The target is a CZB domain-containing protein from Thermonema; CZB domains are zinc-binding domains found in many bacterial chemoreceptors. The binder is a minibinder of 71 residues. Everything said here about structure or binding comes from a model's prediction, and none of it has been measured at the bench.

Target sequence: MRNIDFLTAKANHINWRIRLLNYLEGKESLSHEEVLSHTDCRLGKWIYAQGMEKYGQLKDMQQLEEIHKQLHEATAKVVLLKEQGKNAEAGAEYEKMKQLSEKLIQTLEALDKQVEASL

Starting design: NEALRAVFMRLLFALLQEDDEETRRIAEEFVRLLKENPSERFSFMIKALAKEVATPRQREIIREALEKLSQ

Modelled complex:
Amino acid sequence: MRNIDFLTAKANHINWRIRLLNYLEGKESLSHEEVLSHTDCRLGKWIYAQGMEKYGQLKDMQQLEEIHKQLHEATAKVVLLKEQGKNAEAGAEYEKMKQLSEKLIQTLEALDKQVEASL
Amino acid sequence: NEALRAVFMRLLFALLQEDDEETRRIAEEFVRLLKENPSERFSFMIKALAKEVATPRQREIIREALEKLSQ
């Protein structure tokens, strides 16, 4: 299995967030399959295949797992609210997701430093 | 579409690495591709990237590149 590239993980996450914003603005369509399960994305696959096994005792790794779960839940809720025509509520949920996204990025950066320091 | 996606990801990497010269080069490439292959989706994506991710300096770089789109 490959080690995680933290820069790529951050970039992929940001790209996903921007796609979600496009969806809210009616500039992109997203399927439920694209929103499904935190375990289907590359970061989620790494967390459960290697990250928790290698680094699960690190506080930042535990936080990364929890934030990742919350992000997928918030993302699913944004999509559901938008599909229901509840645009104001979808926007509010997006802002919650954005705060989680910022914390995810900070946690990835902290893990990157800890992984680099252990080499 | 695939070309636009690839260049968008290169732009995002340049932003995250705080490489302002590379950011300008790639932003101008992206705008050129948008002129050749108009896309409302990618036009919105680069604006969202500038607003949500870029530093103030990088946002200015992207804005300057986007001004060329209207020409």

The starting design lays two of its helices, the first and the third, against a mostly helical face of the target. From helix 1, the binder's F8 rests on the target's I18, M9 on A11 and N15, L12 on A11, I14 and N15, F13 on L7, T8 and A11, and L16 on L7, K10, A11 and I14. Q17 adds a contact with L7.

Helix 3 mixes greasy and charged contacts. The binder's F44 covers the target's L21, N22, E25 and K27, while M45 and L49 both meet I18. E40 pairs with K27, R41 pairs with E28 but sits near the like-charged R19, and E52 forms salt bridges with R17 and K98. R41 also makes a hydrogen bond to N22 through its backbone.

This design serves as the template. Each mutant below is compared with the template of the moment, and replaces it only if it is predicted to bind better.

## Trial 1: E40P

The first swap puts proline in place of E40 on the binder's helix 3. The glutamate packs against the target's K27 and forms a salt bridge with it. Proline has no charge and a short, rigid ring.

Computed binding stays about level, so the template keeps E40. P40 has no lasting contact with the target. The model seems to put little value on this salt bridge, perhaps because the rest of the interface can do without it.

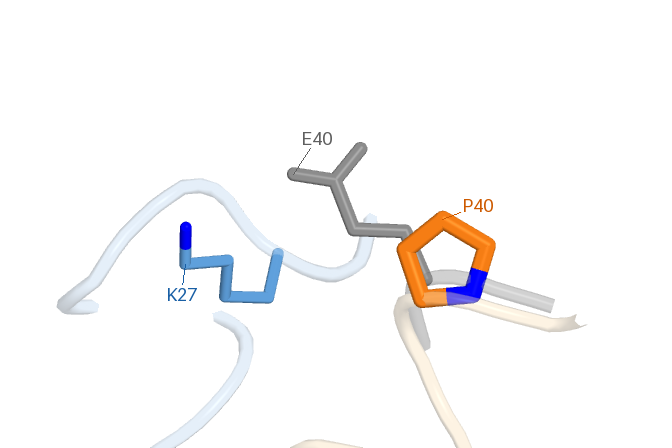
Close-up of E40P with the target's K27; the old side chain is gray, the new one orange and the target's residue blue. Here and below, any dashes link polar atoms that lie close in one sampled model; the description keeps to bonds found in a majority of the models.

## Trial 2: M9H

M9 lies on the binder's helix 1, where its long, flexible, nonpolar side chain packs on the target's A11 and N15. This mutant carries histidine there, a polar ring.

The swap is computed to be unfavorable, and M9 stays in the template. H9 gains a hydrogen bond to the target's N12 but gives up the packing on A11 and N15. One polar contact probably does not repay the lost nonpolar one.

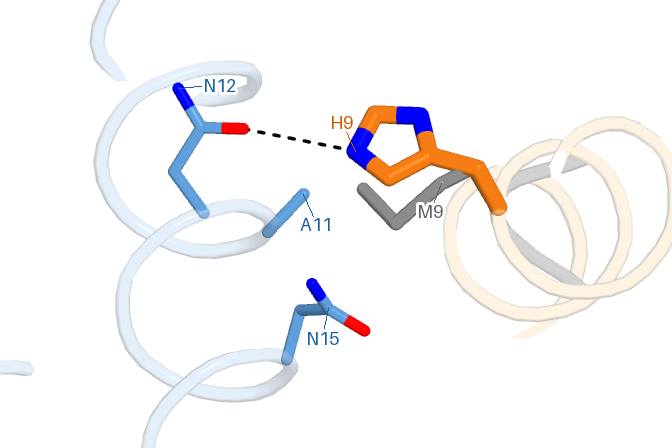
Close-up of M9H with the target's A11, N12 and N15.

## Trial 3: F44L

On helix 3, the binder's F44 spreads its aromatic ring over the target's L21, N22, E25 and K27. Leucine is also nonpolar, but it is smaller and has no ring.

Computed binding goes down sharply, and the template is unchanged. The model no longer finds a reliable placement for the mutant, so there are no new contacts to read. A likely reason is that leucine lacks the flat ring needed to cover this mixed patch.

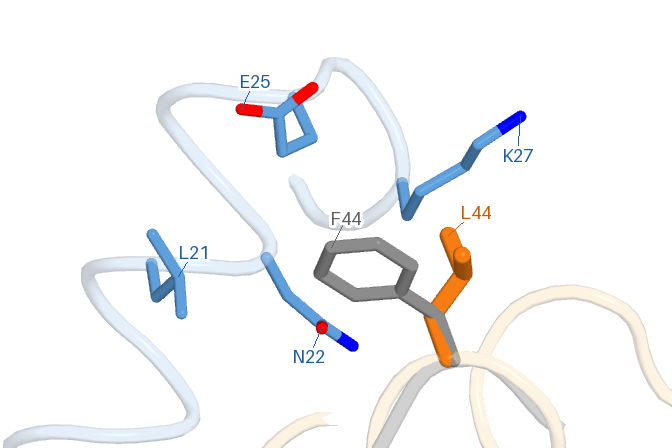
Close-up of F44L, laid onto the earlier design's pose, with the target's L21, N22, E25 and K27.

## Trial 4: L49F

L49, also on helix 3, packs on the target's I18. The swap to phenylalanine keeps the position nonpolar and makes it bulkier.

This mutant is computed to be unfavorable, so L49 remains. F49 actually touches more of the target, meeting I14 as well as I18, but the backbone hydrogen bond from the binder's R41 to N22 disappears. The larger ring may fit only at a cost to its surroundings.

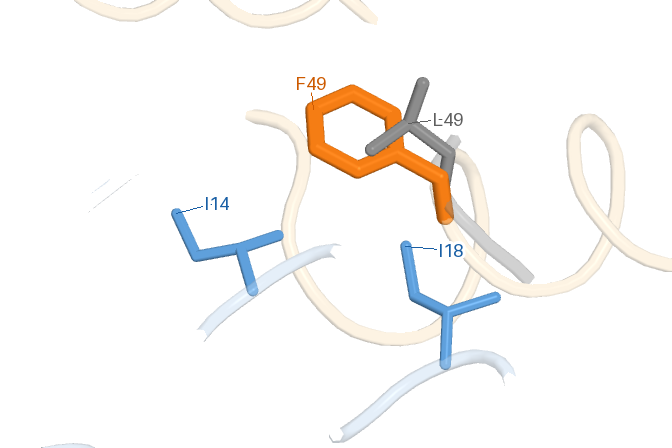
Close-up of L49F with the target's I14 and I18.

## Trial 5: M9L

Position 9 comes up again, this time with leucine replacing the methionine that packs on the target's A11 and N15. Both side chains are nonpolar, but leucine is shorter and branched.

Computed binding goes down, and the template still carries M9. L9 keeps its contact with N15 and loses the one with A11. Nonpolar character alone does not seem to be enough here; the reach of methionine probably matters too.

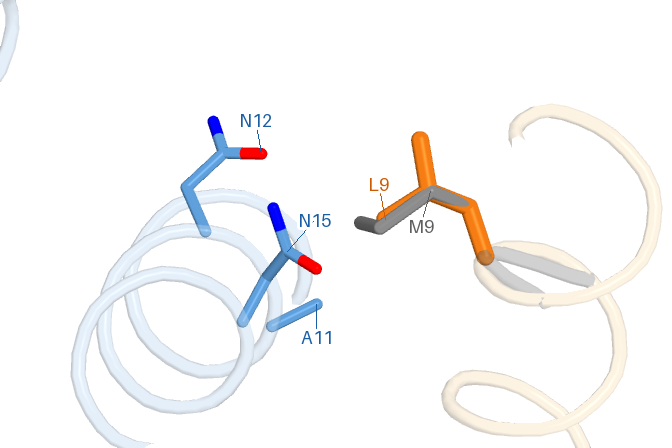
Close-up of M9L with the target's A11, N12 and N15.

## Trial 6: F8L + L16Y

Two swaps arrive together on helix 1. F8, which packs on the target's I18, becomes leucine. L16, which packs on L7, K10, A11 and I14, becomes tyrosine, a larger aromatic with a polar hydroxyl.

The pair is computed to be strongly unfavorable, and neither swap is kept. The model gives no trustworthy pose for this mutant. Tyrosine's bulk may be hard to fit where L16 sits among four target residues, but the trial cannot separate that from the loss of the phenylalanine.

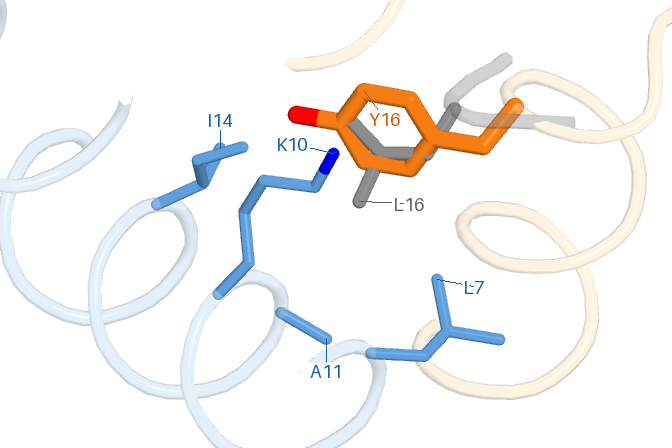
Close-up of L16Y with the target's L7, K10, A11 and I14.

## Trial 7: L16R

Here L16 changes alone. The leucine packs on the target's L7, K10, A11 and I14, and arginine would bring a long, positively charged side chain to the same place.

Computed binding falls a long way, and L16 stays. No dependable pose comes back. The likely trouble is charge: arginine sits poorly among nonpolar residues, and the target's K10 is positive as well.

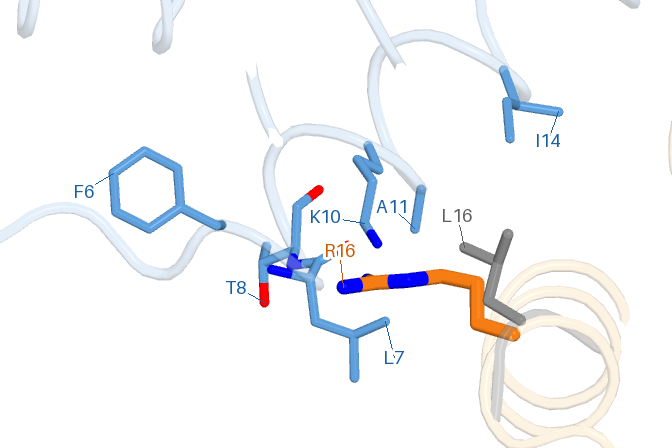
Close-up of L16R, laid onto the earlier design's pose, with the target's F6, L7, T8, K10, A11 and I14.

## Trial 8: L12K

L12 sits on the binder's helix 1 and packs on the target's A11, I14 and N15. The swap to lysine replaces a compact nonpolar side chain with a long charged one.

The model rates this mutant as far less favorable, and the template holds on to L12. It cannot place the complex with any confidence. Burying lysine's charge against A11 and I14 is probably costly.

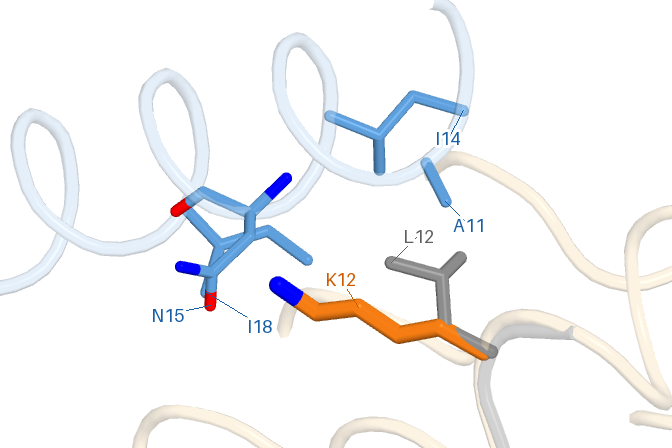
Close-up of L12K, laid onto the earlier design's pose, with the target's A11, I14, N15 and I18.

## Trial 9: L49Q

The binder's L49 returns, with its packing on the target's I18. Glutamine is uncharged but polar, unlike the phenylalanine tried here earlier.

Computed binding drops heavily, and L49 is retained. The predicted pose is too uncertain to yield contacts. A polar side chain has little to offer the nonpolar I18, which is the probable reason.

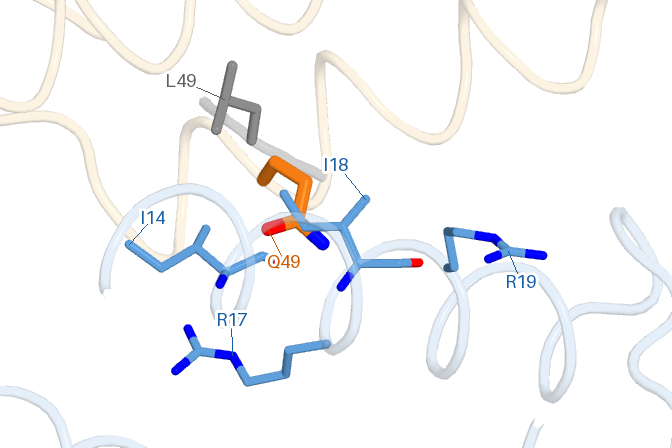
Close-up of L49Q, laid onto the earlier design's pose, with the target's I14, R17, I18 and R19.

## Trial 10: F8I + L16P

Both helix 1 positions from the earlier pair change again. F8, on the target's I18, becomes isoleucine, and L16, on L7, K10, A11 and I14, becomes proline.

The double mutant is computed to be very unfavorable, so the template stays as it is. Its pose cannot be trusted. Proline tends to disrupt a helix, which may weaken the whole first helix, though the share owed to F8I remains unknown.

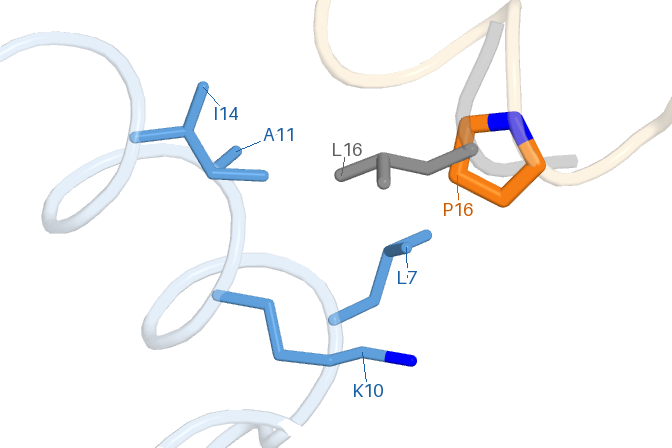
Close-up of L16P, laid onto the earlier design's pose, with the target's L7, K10, A11 and I14.

## Trial 11: F13K

F13 is another helix 1 residue, and its aromatic ring packs on the target's L7, T8 and A11. The swap to lysine trades the ring for a flexible chain that ends in a positive charge.

Computed binding goes up, and this mutant becomes the new template, with K13 in place. K13 still packs on L7, T8 and A11, and it adds a hydrogen bond to T8. Nearby, M9 now reaches N12, M45 reaches R19 and V53 meets I18. Some contacts go: E40's salt bridge with K27, R41's backbone hydrogen bond to N22, and F44's packing on N22. Lysine probably suits the spot because its chain can pack while its polar end bonds with T8.

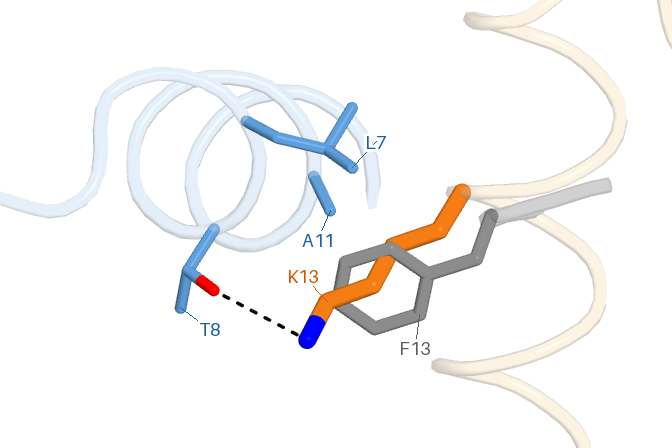
Close-up of F13K with the target's L7, T8 and A11.

## Trial 12: L16S + F44I

Starting from the K13 template, this mutant changes both helices. L16, still on the target's L7, K10, A11 and I14, becomes serine. F44, which now packs on K27, becomes isoleucine.

The combination is computed to be far less favorable, and the template keeps L16 and F44. The binder settles in a different pose. There, S16 hydrogen-bonds to the target's R2 through both its side chain and its backbone and packs on I4, while I44 packs on I18. Serine is too small and polar to replace leucine's packing, a plausible cause, but the two swaps cannot be judged apart.

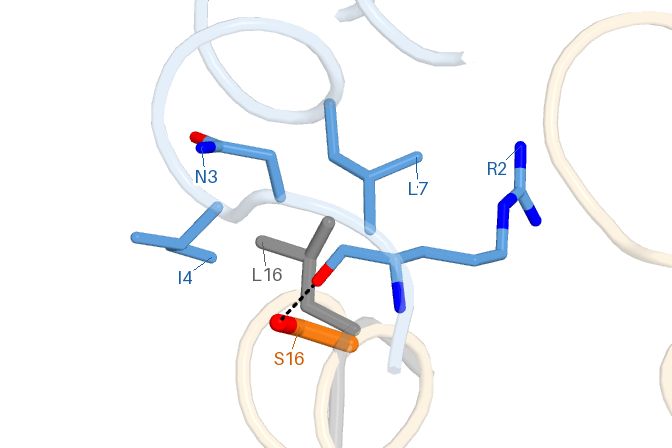
Close-up of L16S, with the old binder laid onto the new pose, and the target's R2, N3, I4 and L7.

## Trial 13: E52D

On helix 3, the binder's E52 packs on the target's L21 and forms a salt bridge with K98. Aspartate carries the same negative charge on a side chain one carbon shorter.

Computed binding goes down by a large margin, and E52 remains in the template. The model offers no firm pose. Since the charge is unchanged, the shorter reach is the likeliest problem.

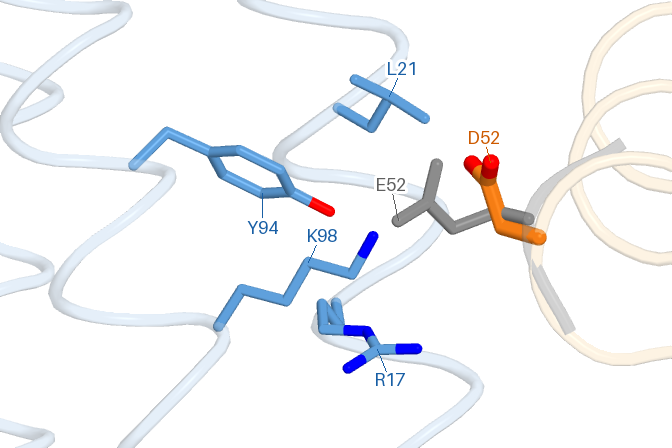
Close-up of E52D, laid onto the earlier design's pose, with the target's R17, L21, Y94 and K98.

## Trial 14: M9E + K13Y

Two helix 1 residues change at once. M9, which packs on the target's A11, N12 and N15, becomes the negatively charged glutamate. K13, which packs on L7, T8 and A11 and hydrogen-bonds to T8, becomes tyrosine.

This pair is computed to be strongly unfavorable, so M9 and K13 both stay. The pose shifts. E9 forms a salt bridge with the target's R42 in place of its old packing, and Y13 keeps its three packing contacts but not the bond to T8. M45 also loses R19, and V53 loses I18. Swapping nonpolar packing for a charge at position 9 may be part of the cost, but the trial does not isolate it.

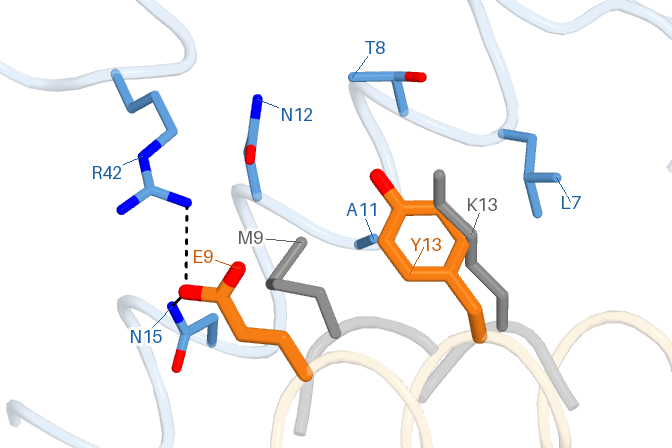
Close-up of M9E and K13Y with the target's L7, T8, A11, N12, N15 and R42.

## Trial 15: F8P + L16M

F8, packed on the target's I18, becomes proline. Its partner swap turns L16, packed on L7, K10, A11 and I14, into methionine, another nonpolar side chain of similar size.

Computed binding sinks far below the template's, and neither swap is carried forward. M16 keeps all four of the old contacts, while P8 holds on to nothing steady. On helix 3, M45 loses I18 and R19, and V53 loses I14. The contacts make proline in the helix the more likely culprit, without proving that M16 is harmless.

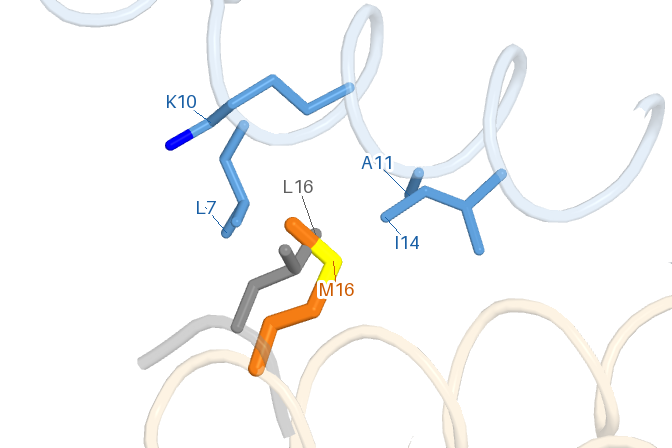
Close-up of L16M with the target's L7, K10, A11 and I14.

## Trial 16: K13L + E52V

This mutant removes one charge from each helix. K13, with its packing on the target's L7, T8 and A11 and its bond to T8, becomes leucine. E52, which packs on L21 and pairs with K98, becomes valine.

The pair is computed to be highly unfavorable, and the template keeps both charged residues. L13 touches only L7, and V52 makes just faint contact with I14 and R17. A48 gains I18, but M9 loses N12, M45 loses R19 and V53 loses I18. Valine cannot pair with K98, which may explain part of the drop; the share of each swap is unresolved.

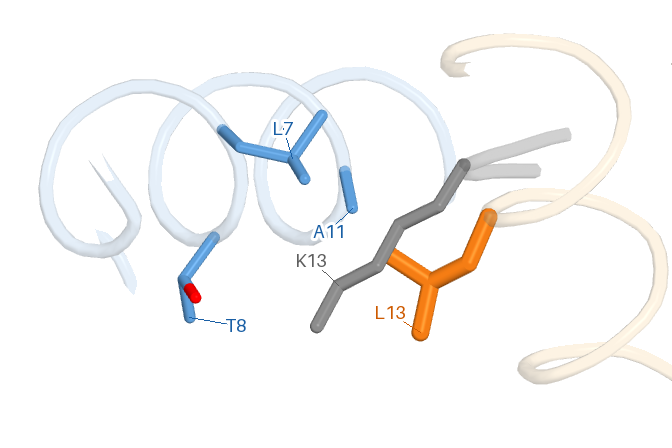
Close-up of K13L with the target's L7, T8 and A11.

## Trial 17: F44H + K51R

Both swaps in this mutant sit on helix 3. F44, packed on the target's K27, becomes histidine, a smaller and more polar aromatic. K51, which forms a salt bridge with E25, becomes arginine, keeping its positive charge.

Computed binding goes up, and both swaps enter the template. H44 still packs on K27, and its backbone now hydrogen-bonds to N22. R51 keeps the salt bridge with E25, although it lies near the like-charged K27. Histidine may work because it retains an aromatic ring, but the gain belongs to the pair and cannot be divided.

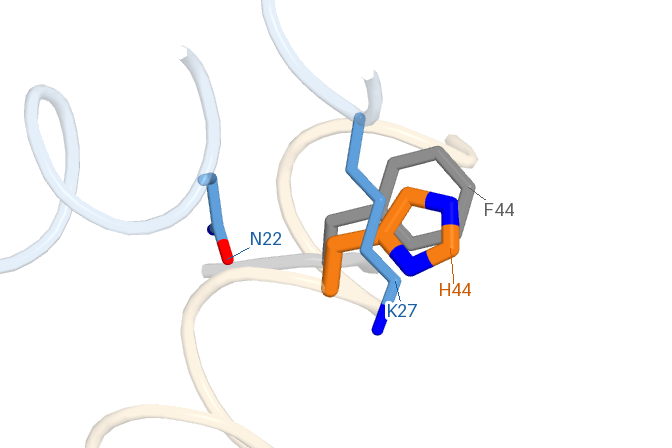
Close-up of F44H with the target's N22 and K27.

## The final design

The best design overall carries F13K, F44H and K51R, and its computed binding is far more favorable than that of the starting design. The model is confident of its interface.

Final design: NEALRAVFMRLLKALLQEDDEETRRIAEEFVRLLKENPSERFSHMIKALAREVATPRQREIIREALEKLSQ

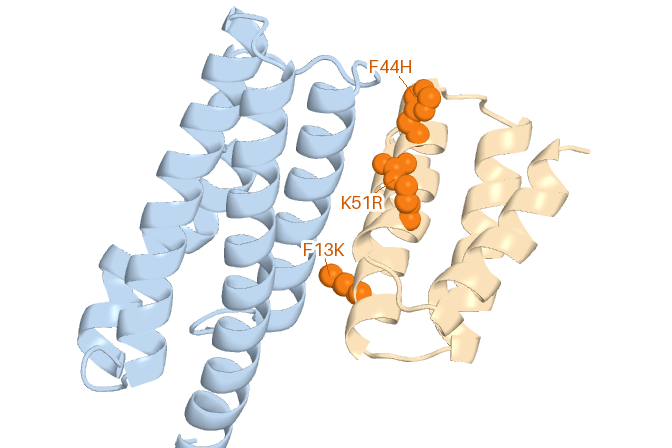
The whole final complex, with the target pale blue, the binder pale orange and the side chains that differ from the start shown as orange spheres.

## What this target wants from a binder

The predictions favor a nonpolar core on helix 1. L12 and L16 lie against the target's A11 and I14, and L16 also reaches L7 and K10. Lysine at 12 and arginine at 16 are both predicted to be very costly, and no replacement tried at 16 helps, though most came with a second swap. M9 is best left as methionine: histidine and leucine each lower computed binding on their own. F8 packs on I18, and each of its replacements sits in a failing pair, so its own importance is likely but not isolated.

Position 13 favors lysine, which combines packing on L7, T8 and A11 with a hydrogen bond to T8. Tyrosine and leucine there appear only in unfavorable pairs.

On helix 3, the predictions favor leucine at 49, facing I18; a bulkier ring is worse and a polar side chain much worse. They favor glutamate at 52, long enough to reach L21 and K98, since aspartate fails alone. Position 44 seems to want an aromatic side chain near K27: leucine fails alone, and histidine succeeds alongside arginine at 51, whose positive charge pairs with E25. Position 40 is tolerant, as losing its charge changes little.

What to avoid, on these predictions, is a charged side chain at 12 or 16, a polar one at 49, a shortened acid at 52, and probably proline within helix 1. An added contact is no guarantee of a gain, as L49F shows.